# A nanobody against ribosomal protein S27

The target was ribosomal protein S27 from Alphaproteobacteria, possibly a single domain of it. Its binding site combined a hydrophobic strand, the adjoining loop and nearby helices. Nothing was measured: all structures, and all judgments of binding drawn from them, were predictions.

Target sequence: MLTALVLVCSIVATPDLRNCDALNARIVMLVPQAYESPVTCAMHGQAYLAETAIGRALSGNDRVKIVCLRQEALNELIAKLPNQ

Starting nanobody: QVQLQESGGGLVQPGGSLRLSCAASGSTFSDYFMGWYRQPPGKQREWVATITSDGETYYADSVKGRFAISRDNAKNTVYLQMNDLKPEDTAVYYCNAFNNLILSWGQGTQVTVSS

Predicted starting complex, target first:
């Protein structure tokens, strides 16, 4: 089972989108459902963002990156995220 | 922003048990992935246990079989039952909630396992 993280990246902070991750993204969103395949996970990540006020208000400096993780990898990543 | 309040920490002898509670604010508690993390003295914060929005549970290898995570959506509360405690379980325990917009952390509760 895979969970989608939706990263809203800033091209000012990470001009190369490959360098954008959950530690440096401008916004990190969690899709609250799990999916069985990477394709389905990525599709729902994109659809989820499009339904939000955040997705409708993205600027020209924003780029979107979907990261699909197994639960254990997600949990280990969350441990590293700052409190704010 | 979601507010999280941990409680139930304390001093316990090896082999003992302790139950941590984390009360969360918000009408959408059932949509959150809730987790327990810990920071041992002088070490980085590490993952302990997670309960997903649909109730699936996951545990770090070091606590499997000894710890149990659960949630009570009516009380907006997540619990960590800790059994067979060991000195290496000594840490500040943090509750965390991850929803569609915001990762939220509690302030932490100290658990000390000492003979």

Numbering runs sequentially along each chain rather than following an antibody scheme. Initially, the binder's Phe33 and Phe98 covered Leu30 on the target strand, while its Tyr37, Trp47 and Thr50 met the target helix around Asn75. Each variant carried swaps in the working design, the best binder so far, and was compared with it.

## The flanks of the site

With Y58R and N100F, the binder's predicted affinity fell. Its Tyr58 had rested on target Gln71 and Glu72, and its Asn100 had hydrogen-bonded to target Tyr48, a bond phenylalanine's side chain cannot make. No reliable pose emerged to show which swap mattered.

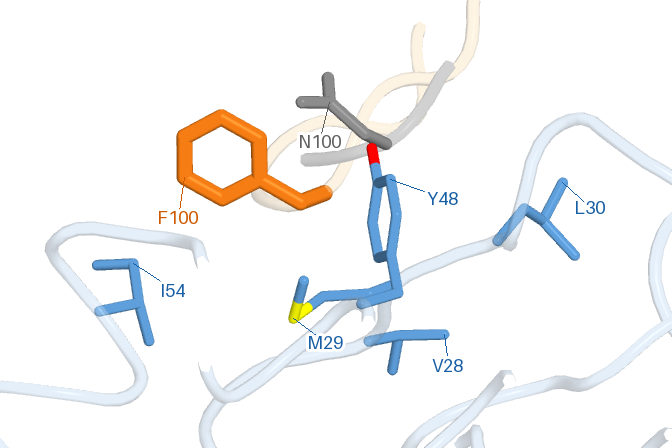
N100F near target Leu30, Tyr48 and Ile54, with the old side chain gray, the new one orange and target residues blue. Here and below, any dashes link polar atoms that lie close in one sampled model; a bond that most other predictions lack is treated as absent in the text.

Versus the working design, N99Y with L103S was predicted to bind worse. In CDR3, Asn99 had only grazed target Leu30, whereas Leu103 had lain against target Leu81. Serine probably offered too little hydrophobic surface, although the variant's placement was uncertain.

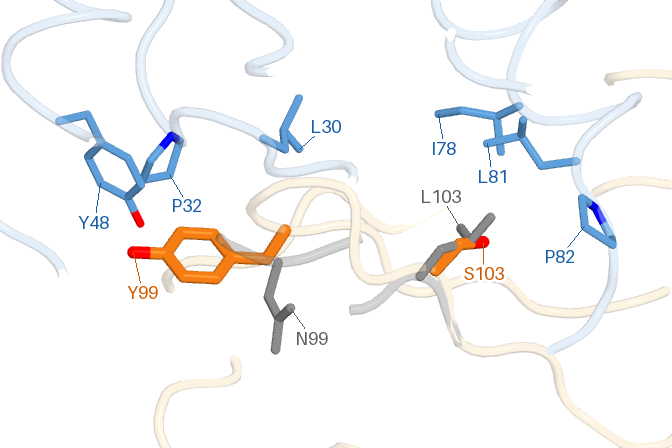
N99Y and L103S, overlaid on the earlier pose, near target Leu30, Tyr48 and Leu81.

T52F and N99D left the binder about equally potent in the model, and neither was kept. In CDR2, Phe52 turned a glancing contact with target Gln71 into real packing, while Asp99 found no lasting partner. Losses elsewhere, including binder Trp47 against target Glu72, may have offset the gain.

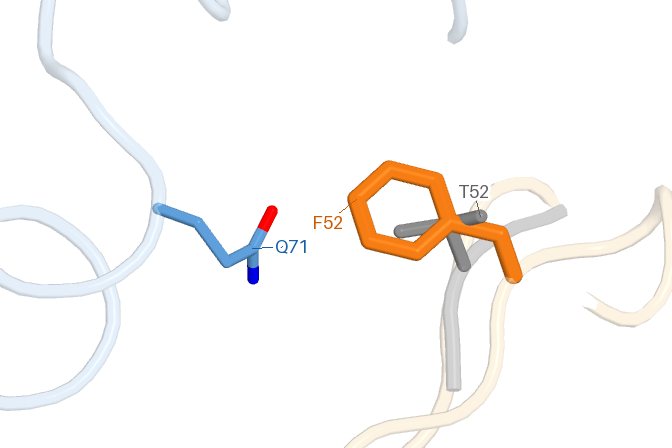
T52F beside target Gln71.

Against the target, the D31F and L103A form was expected to perform worse. In CDR1, Asp31 had merely brushed target Pro32. Alanine at 103 would hardly reach target Leu81 as leucine had, but without a dependable pose this explanation remained tentative.

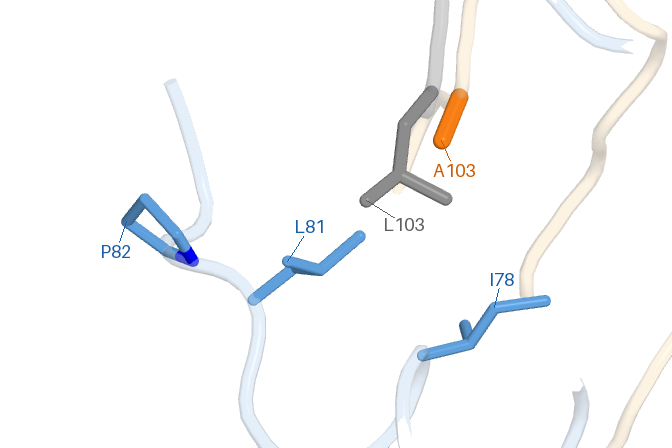
L103A, overlaid on the earlier pose, near target Ile78, Leu81 and Pro82.

## The central strand and the helix beside it

For D31I with L101N, the computed verdict was strongly beneficial, and this variant became the working design. Binder Leu101 had leaned on target Met29 and Ile54; Asn101 instead hydrogen-bonded to the target's Leu30 backbone and Tyr48. Ile31 made no persistent contact, but the pose shifted, bringing binder Tyr32 onto target Pro32 and Gln33 and into a hydrogen bond with the Ala34 backbone. An amide plausibly suited the strand's polar backbone, though neither swap was tested alone.

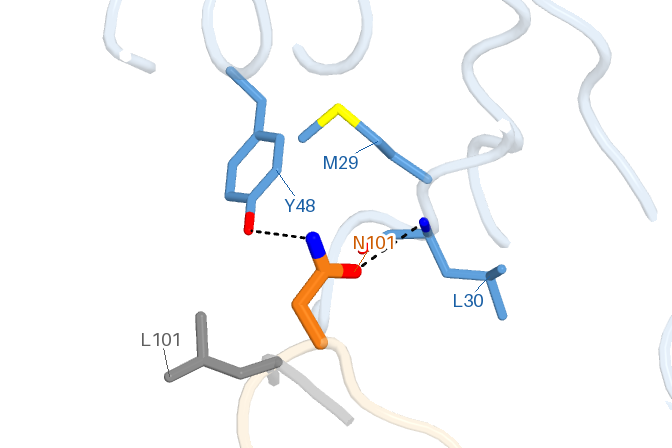
L101N near target Met29, Leu30 and Tyr48, with the old binder overlaid on the new pose.

Y32N with Y58Q impaired predicted binding. Binder Gln58 kept the tyrosine's contacts and added a hydrogen bond to target Asn75. Asn32 bonded to the backbone of target Pro32 but gave up the ring's packing on that loop, suggesting that new hydrogen bonds did not repay the lost surface.

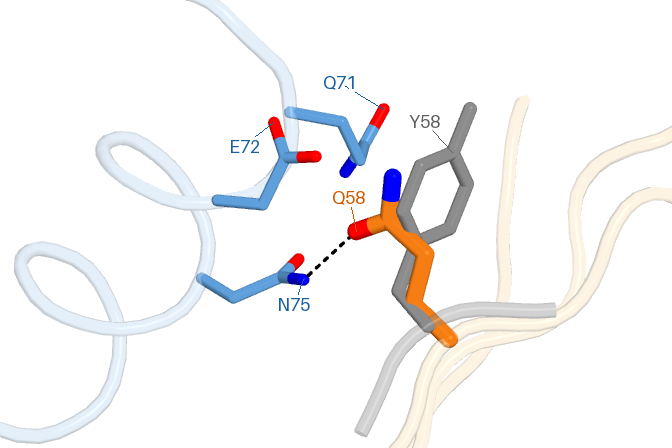
Y58Q beside target Gln71, Glu72 and Asn75.

When the binder carried T50S and Y58N, its modelled affinity dropped. Ser50 preserved the hydrogen bond to target Asn75 but, lacking threonine's methyl group, no longer packed against it. Asn58 scarcely reached target Gln71, so both shorter side chains left the helix less covered.

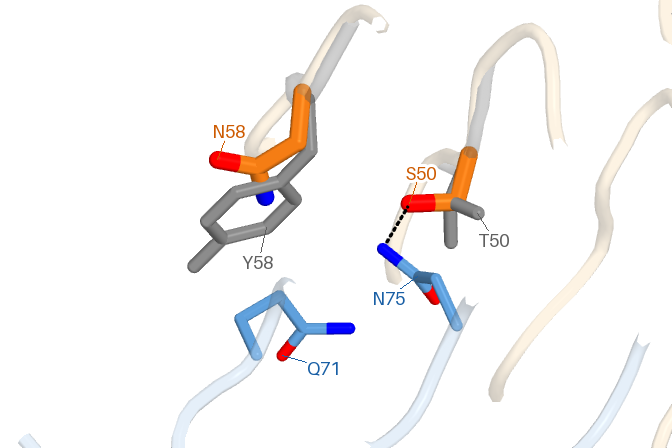
T50S and Y58N near target Gln71 and Asn75, with the old binder overlaid on the new pose.

Compared with the working design, N101D with L103Q was predicted to bind far worse and had no trustworthy pose. Aspartate lacks the side-chain hydrogen-bond donor that Asn101 could offer the target's Leu30 backbone, and glutamine replaced a leucine lying on target Ile78. Either mismatch could have contributed.

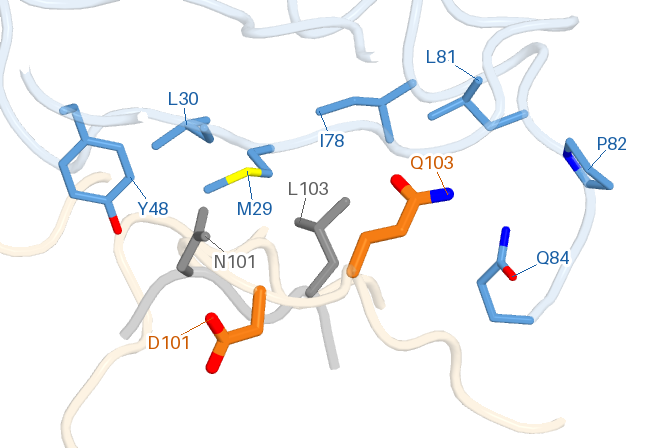
N101D and L103Q near target Leu30, Tyr48, Ile78 and Leu81.

Y58Q and N101L rendered the binder far less potent in the prediction. Gln58 again bonded to target Asn75, this time losing touch with Glu72. Leu101 lay against target Met29 but forfeited both of asparagine's hydrogen bonds. Since the earlier variant containing Y58Q had suffered less, the reversion at 101 was the likelier cause.

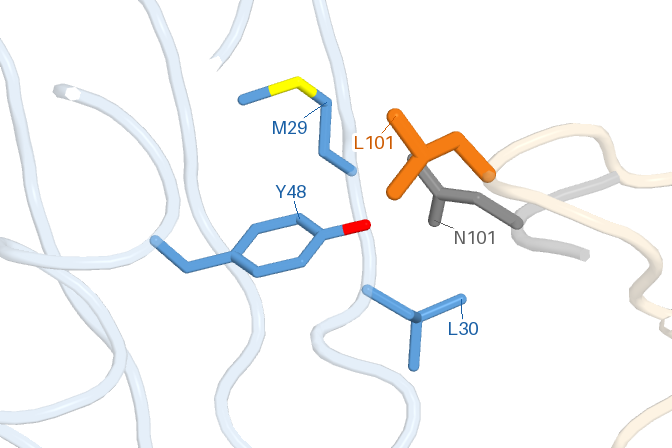
N101L near target Met29, Leu30 and Tyr48.

The Y32F and F98V form was computed to perform on a par with the working design, which was retained. Binder Phe32 lost the hydrogen bond to target Ala34 but covered Leu30, Pro32 and Gln33, and binder Val98 still reached Leu30. The ring at 32 thus seemed more important than its hydroxyl. Binder Asn101 also traded its bond to Leu30 for packing, so that bond appeared replaceable.

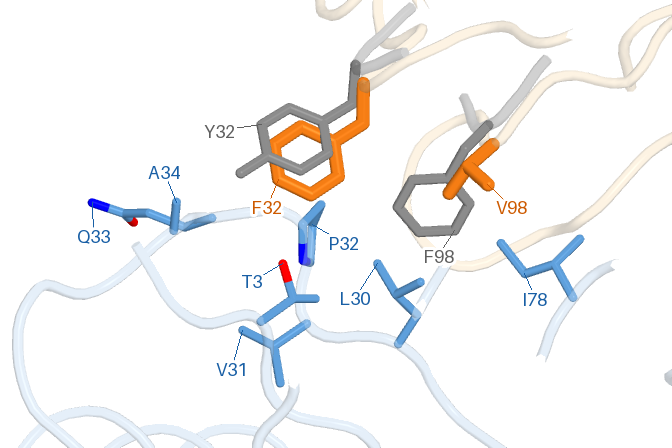
Y32F and F98V near target Leu30, Pro32, Gln33, Ala34 and Ile78.

The predicted effect of F33S with L103Y was strongly detrimental. Binder Phe33 had spanned target Leu30, Leu74 and Ile78, a hydrophobic patch that the small, polar serine left unattended. Tyr103 met target Leu81 and Gln84 in place of Ile78, and as the pose moved, binder Tyr32 lost its hold on the Pro32 loop.

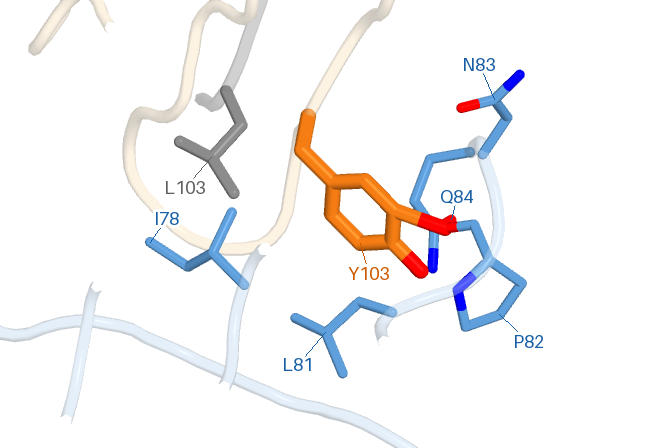
L103Y near target Ile78, Leu81 and Gln84.

## CDR2 and its neighboring loops

T52F with N100A greatly improved predicted binding, and both swaps were carried forward. Binder Phe52 settled on target Gln71 and Leu74, while binder Tyr32 gained hydrogen bonds to target Thr3 and Gln71. Neither asparagine nor alanine at 100 made a stable contact. T52F had brought no net gain alongside N99D, so its value apparently depended on its partner swap or the altered background.

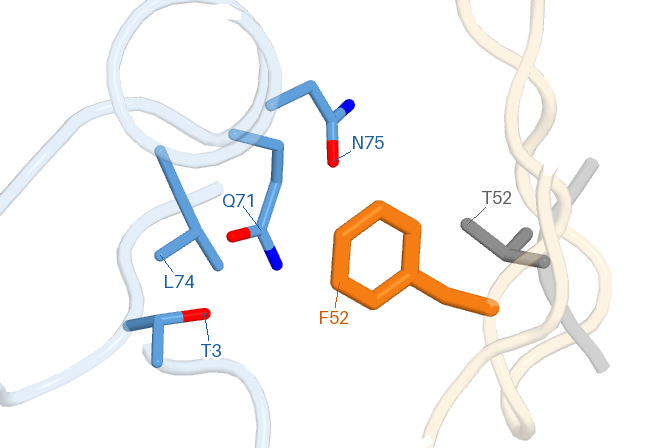
T52F near target Thr3, Gln71, Leu74 and Asn75.

With F52L and N101W in place, expected affinity fell steeply. Binder Leu52 kept target Gln71 but lost Leu74. Trp101 packed against target Met29 and Tyr48 without asparagine's hydrogen bonds, and binder Tyr32 lost its new bonds too. Hydrophobic bulk again seemed a poor substitute for the amide at 101.

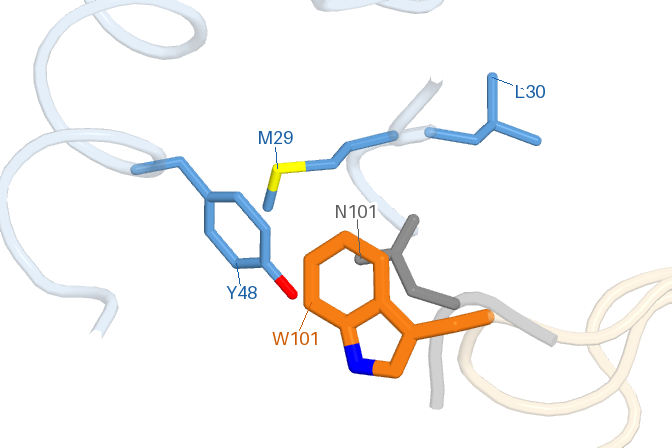
N101W near target Met29, Leu30 and Tyr48.

Relative to the working design, T50G with F52L was predicted to bind far worse. Glycine removed the side chain that had bonded to target Asn75, and leucine replaced the ring on target Gln71 and Leu74. Both probably loosened the grip on this helix, but the model could not place the variant convincingly.

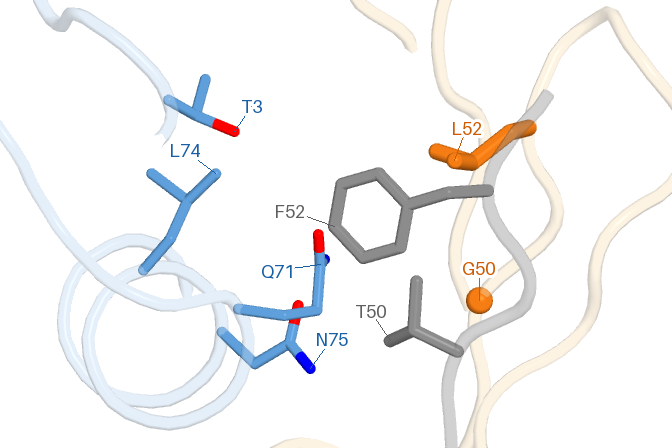
T50G and F52L near target Gln71, Leu74 and Asn75.

F33M and S53P made the binder more potent in the model, giving a new working design. Met33 kept hydrophobic contact with target Leu30 but released Ile78. Pro53 packed on target Pro32, where serine had lacked a regular partner, and may have stiffened CDR2. In the shifted pose, binder Phe52 took over target Thr3 and Pro32 from binder Tyr32, and framework Tyr37 hydrogen-bonded to target Asn75.

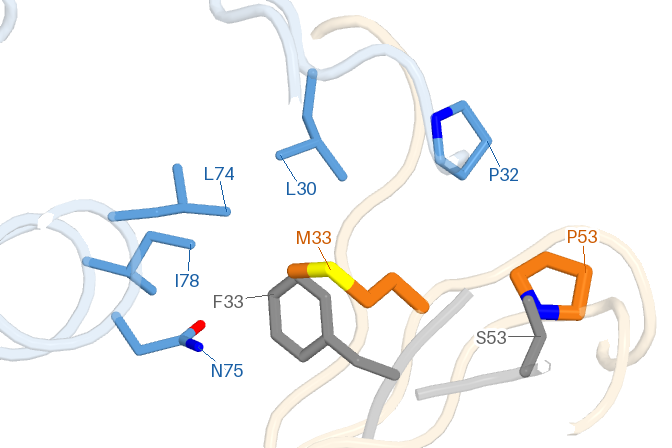
F33M and S53P near target Leu30, Pro32 and Ile78.

Against the target, the P53L and N99L form was expected to perform far worse, and its pose was unresolved. Binder Asn99 had by now acquired a hydrogen bond to target Tyr48, which leucine's side chain could not supply. Replacing Pro53 also removed a rigid ring from beside target Pro32.

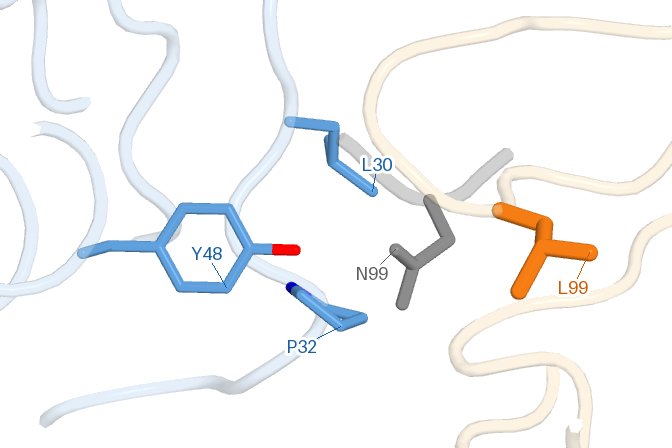
N99L, overlaid on the earlier pose, near target Leu30, Pro32 and Tyr48.

For T50I with S104D, the computed verdict was strongly detrimental. Isoleucine lacked the hydroxyl that binder Thr50 offered target Asn75, while aspartate added charge where Ser104 had skimmed target Asn83. The missing hydroxyl was a plausible cause, though no credible pose was available to support it.

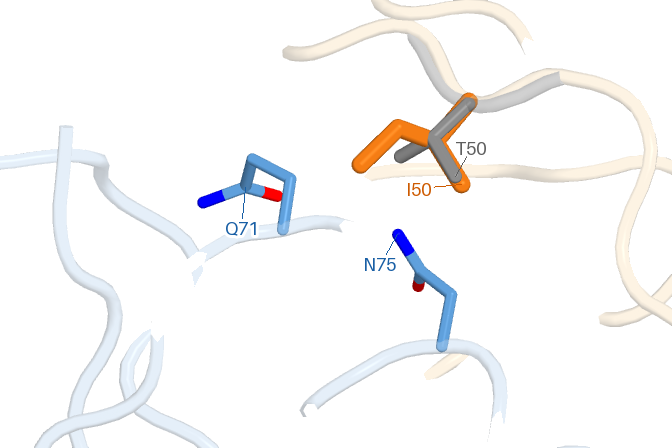
T50I, overlaid on the earlier pose, near target Gln71 and Asn75.

F52T with N99R weakened predicted binding. Binder Phe52 had bridged target Thr3, Pro32, Gln33, Ala34 and Gln71, whereas threonine only grazed Gln71. Arg99 lost the hydrogen bond to target Tyr48 and made just faint contact with Leu30 and Pro32.

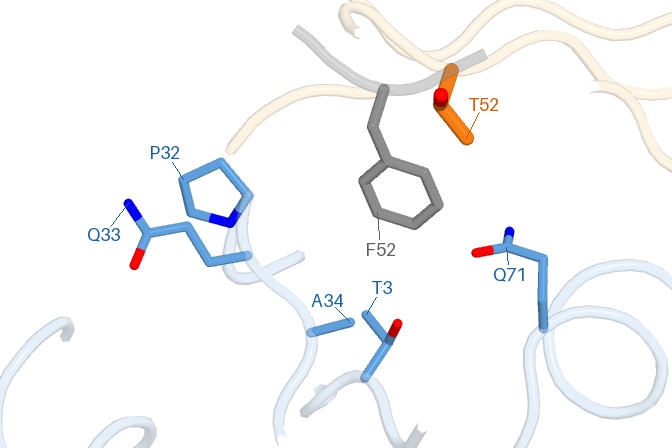
F52T near target Thr3, Pro32, Gln33, Ala34 and Gln71.

When the binder carried F52M and F98N, its modelled affinity fell sharply. Flexible Met52 only brushed target Pro32 and Gln33, apparently unable to replace the flat ring. Asn98 kept target Leu30 but lost Ile78, and the pose shifted, breaking a backbone hydrogen bond between binder Ala100 and target Leu30.

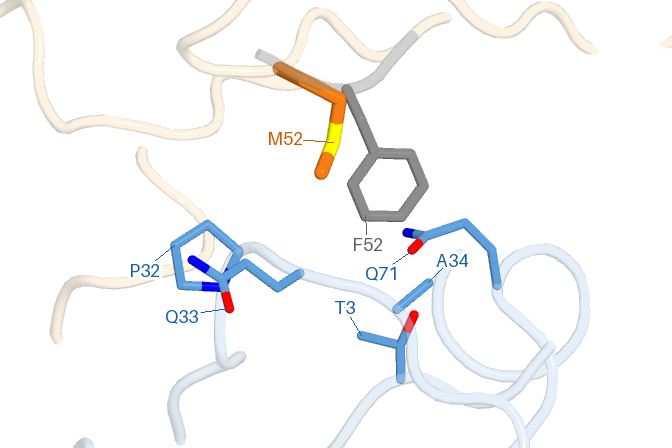
F52M near target Thr3, Pro32, Gln33, Ala34 and Gln71.

## The whole interface

The best design carried D31I, F33M, T52F, S53P, N100A and L101N. It had a confidently modelled interface and was predicted to bind far better than the starting nanobody.

Final sequence: QVQLQESGGGLVQPGGSLRLSCAASGSTFSIYMMGWYRQPPGKQREWVATIFPDGETYYADSVKGRFAISRDNAKNTVYLQMNDLKPEDTAVYYCNAFNANILSWGQGTQVTVSS

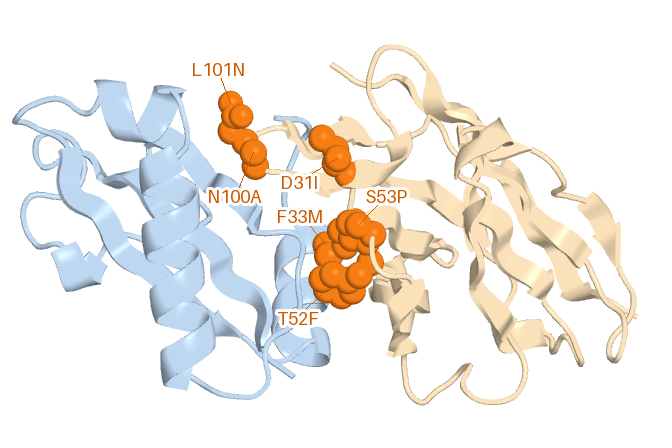
The final complex, with the target pale blue, the binder pale orange and side chains that differ from the start shown as orange spheres.

Because swaps came in pairs, the preferences at single positions remained inferences. The predictions favored hydrophobic cover for target Leu30, supplied by binder Met33 and Phe98. They also favored an aromatic ring at binder position 52, bridging the target's Pro32 loop and Gln71, with proline next to it. Along the target helix, binder Thr50 and Tyr37 provided hydroxyls for Asn75, Trp47 and Tyr58 provided broad packing surfaces, and Leu103 and Trp105 covered the stretch from Ile78 to Asn83.

Near target Tyr48, the predictions favored compact residues at binder positions 99 to 101. Asn99 bonded to Tyr48, and Ala100 bonded through its backbone to both Tyr48 and Leu30. Asn101 ended up against target Ile54, so its earlier hydrogen bonds did not fully explain its place in the final design.

The changes to avoid, on these predictions, were small polar residues in place of the rings at binder positions 32, 33 and 58, nonaromatic replacements for Phe52, bulky hydrophobic or acidic residues at 101, and the loss of Thr50 or Leu103.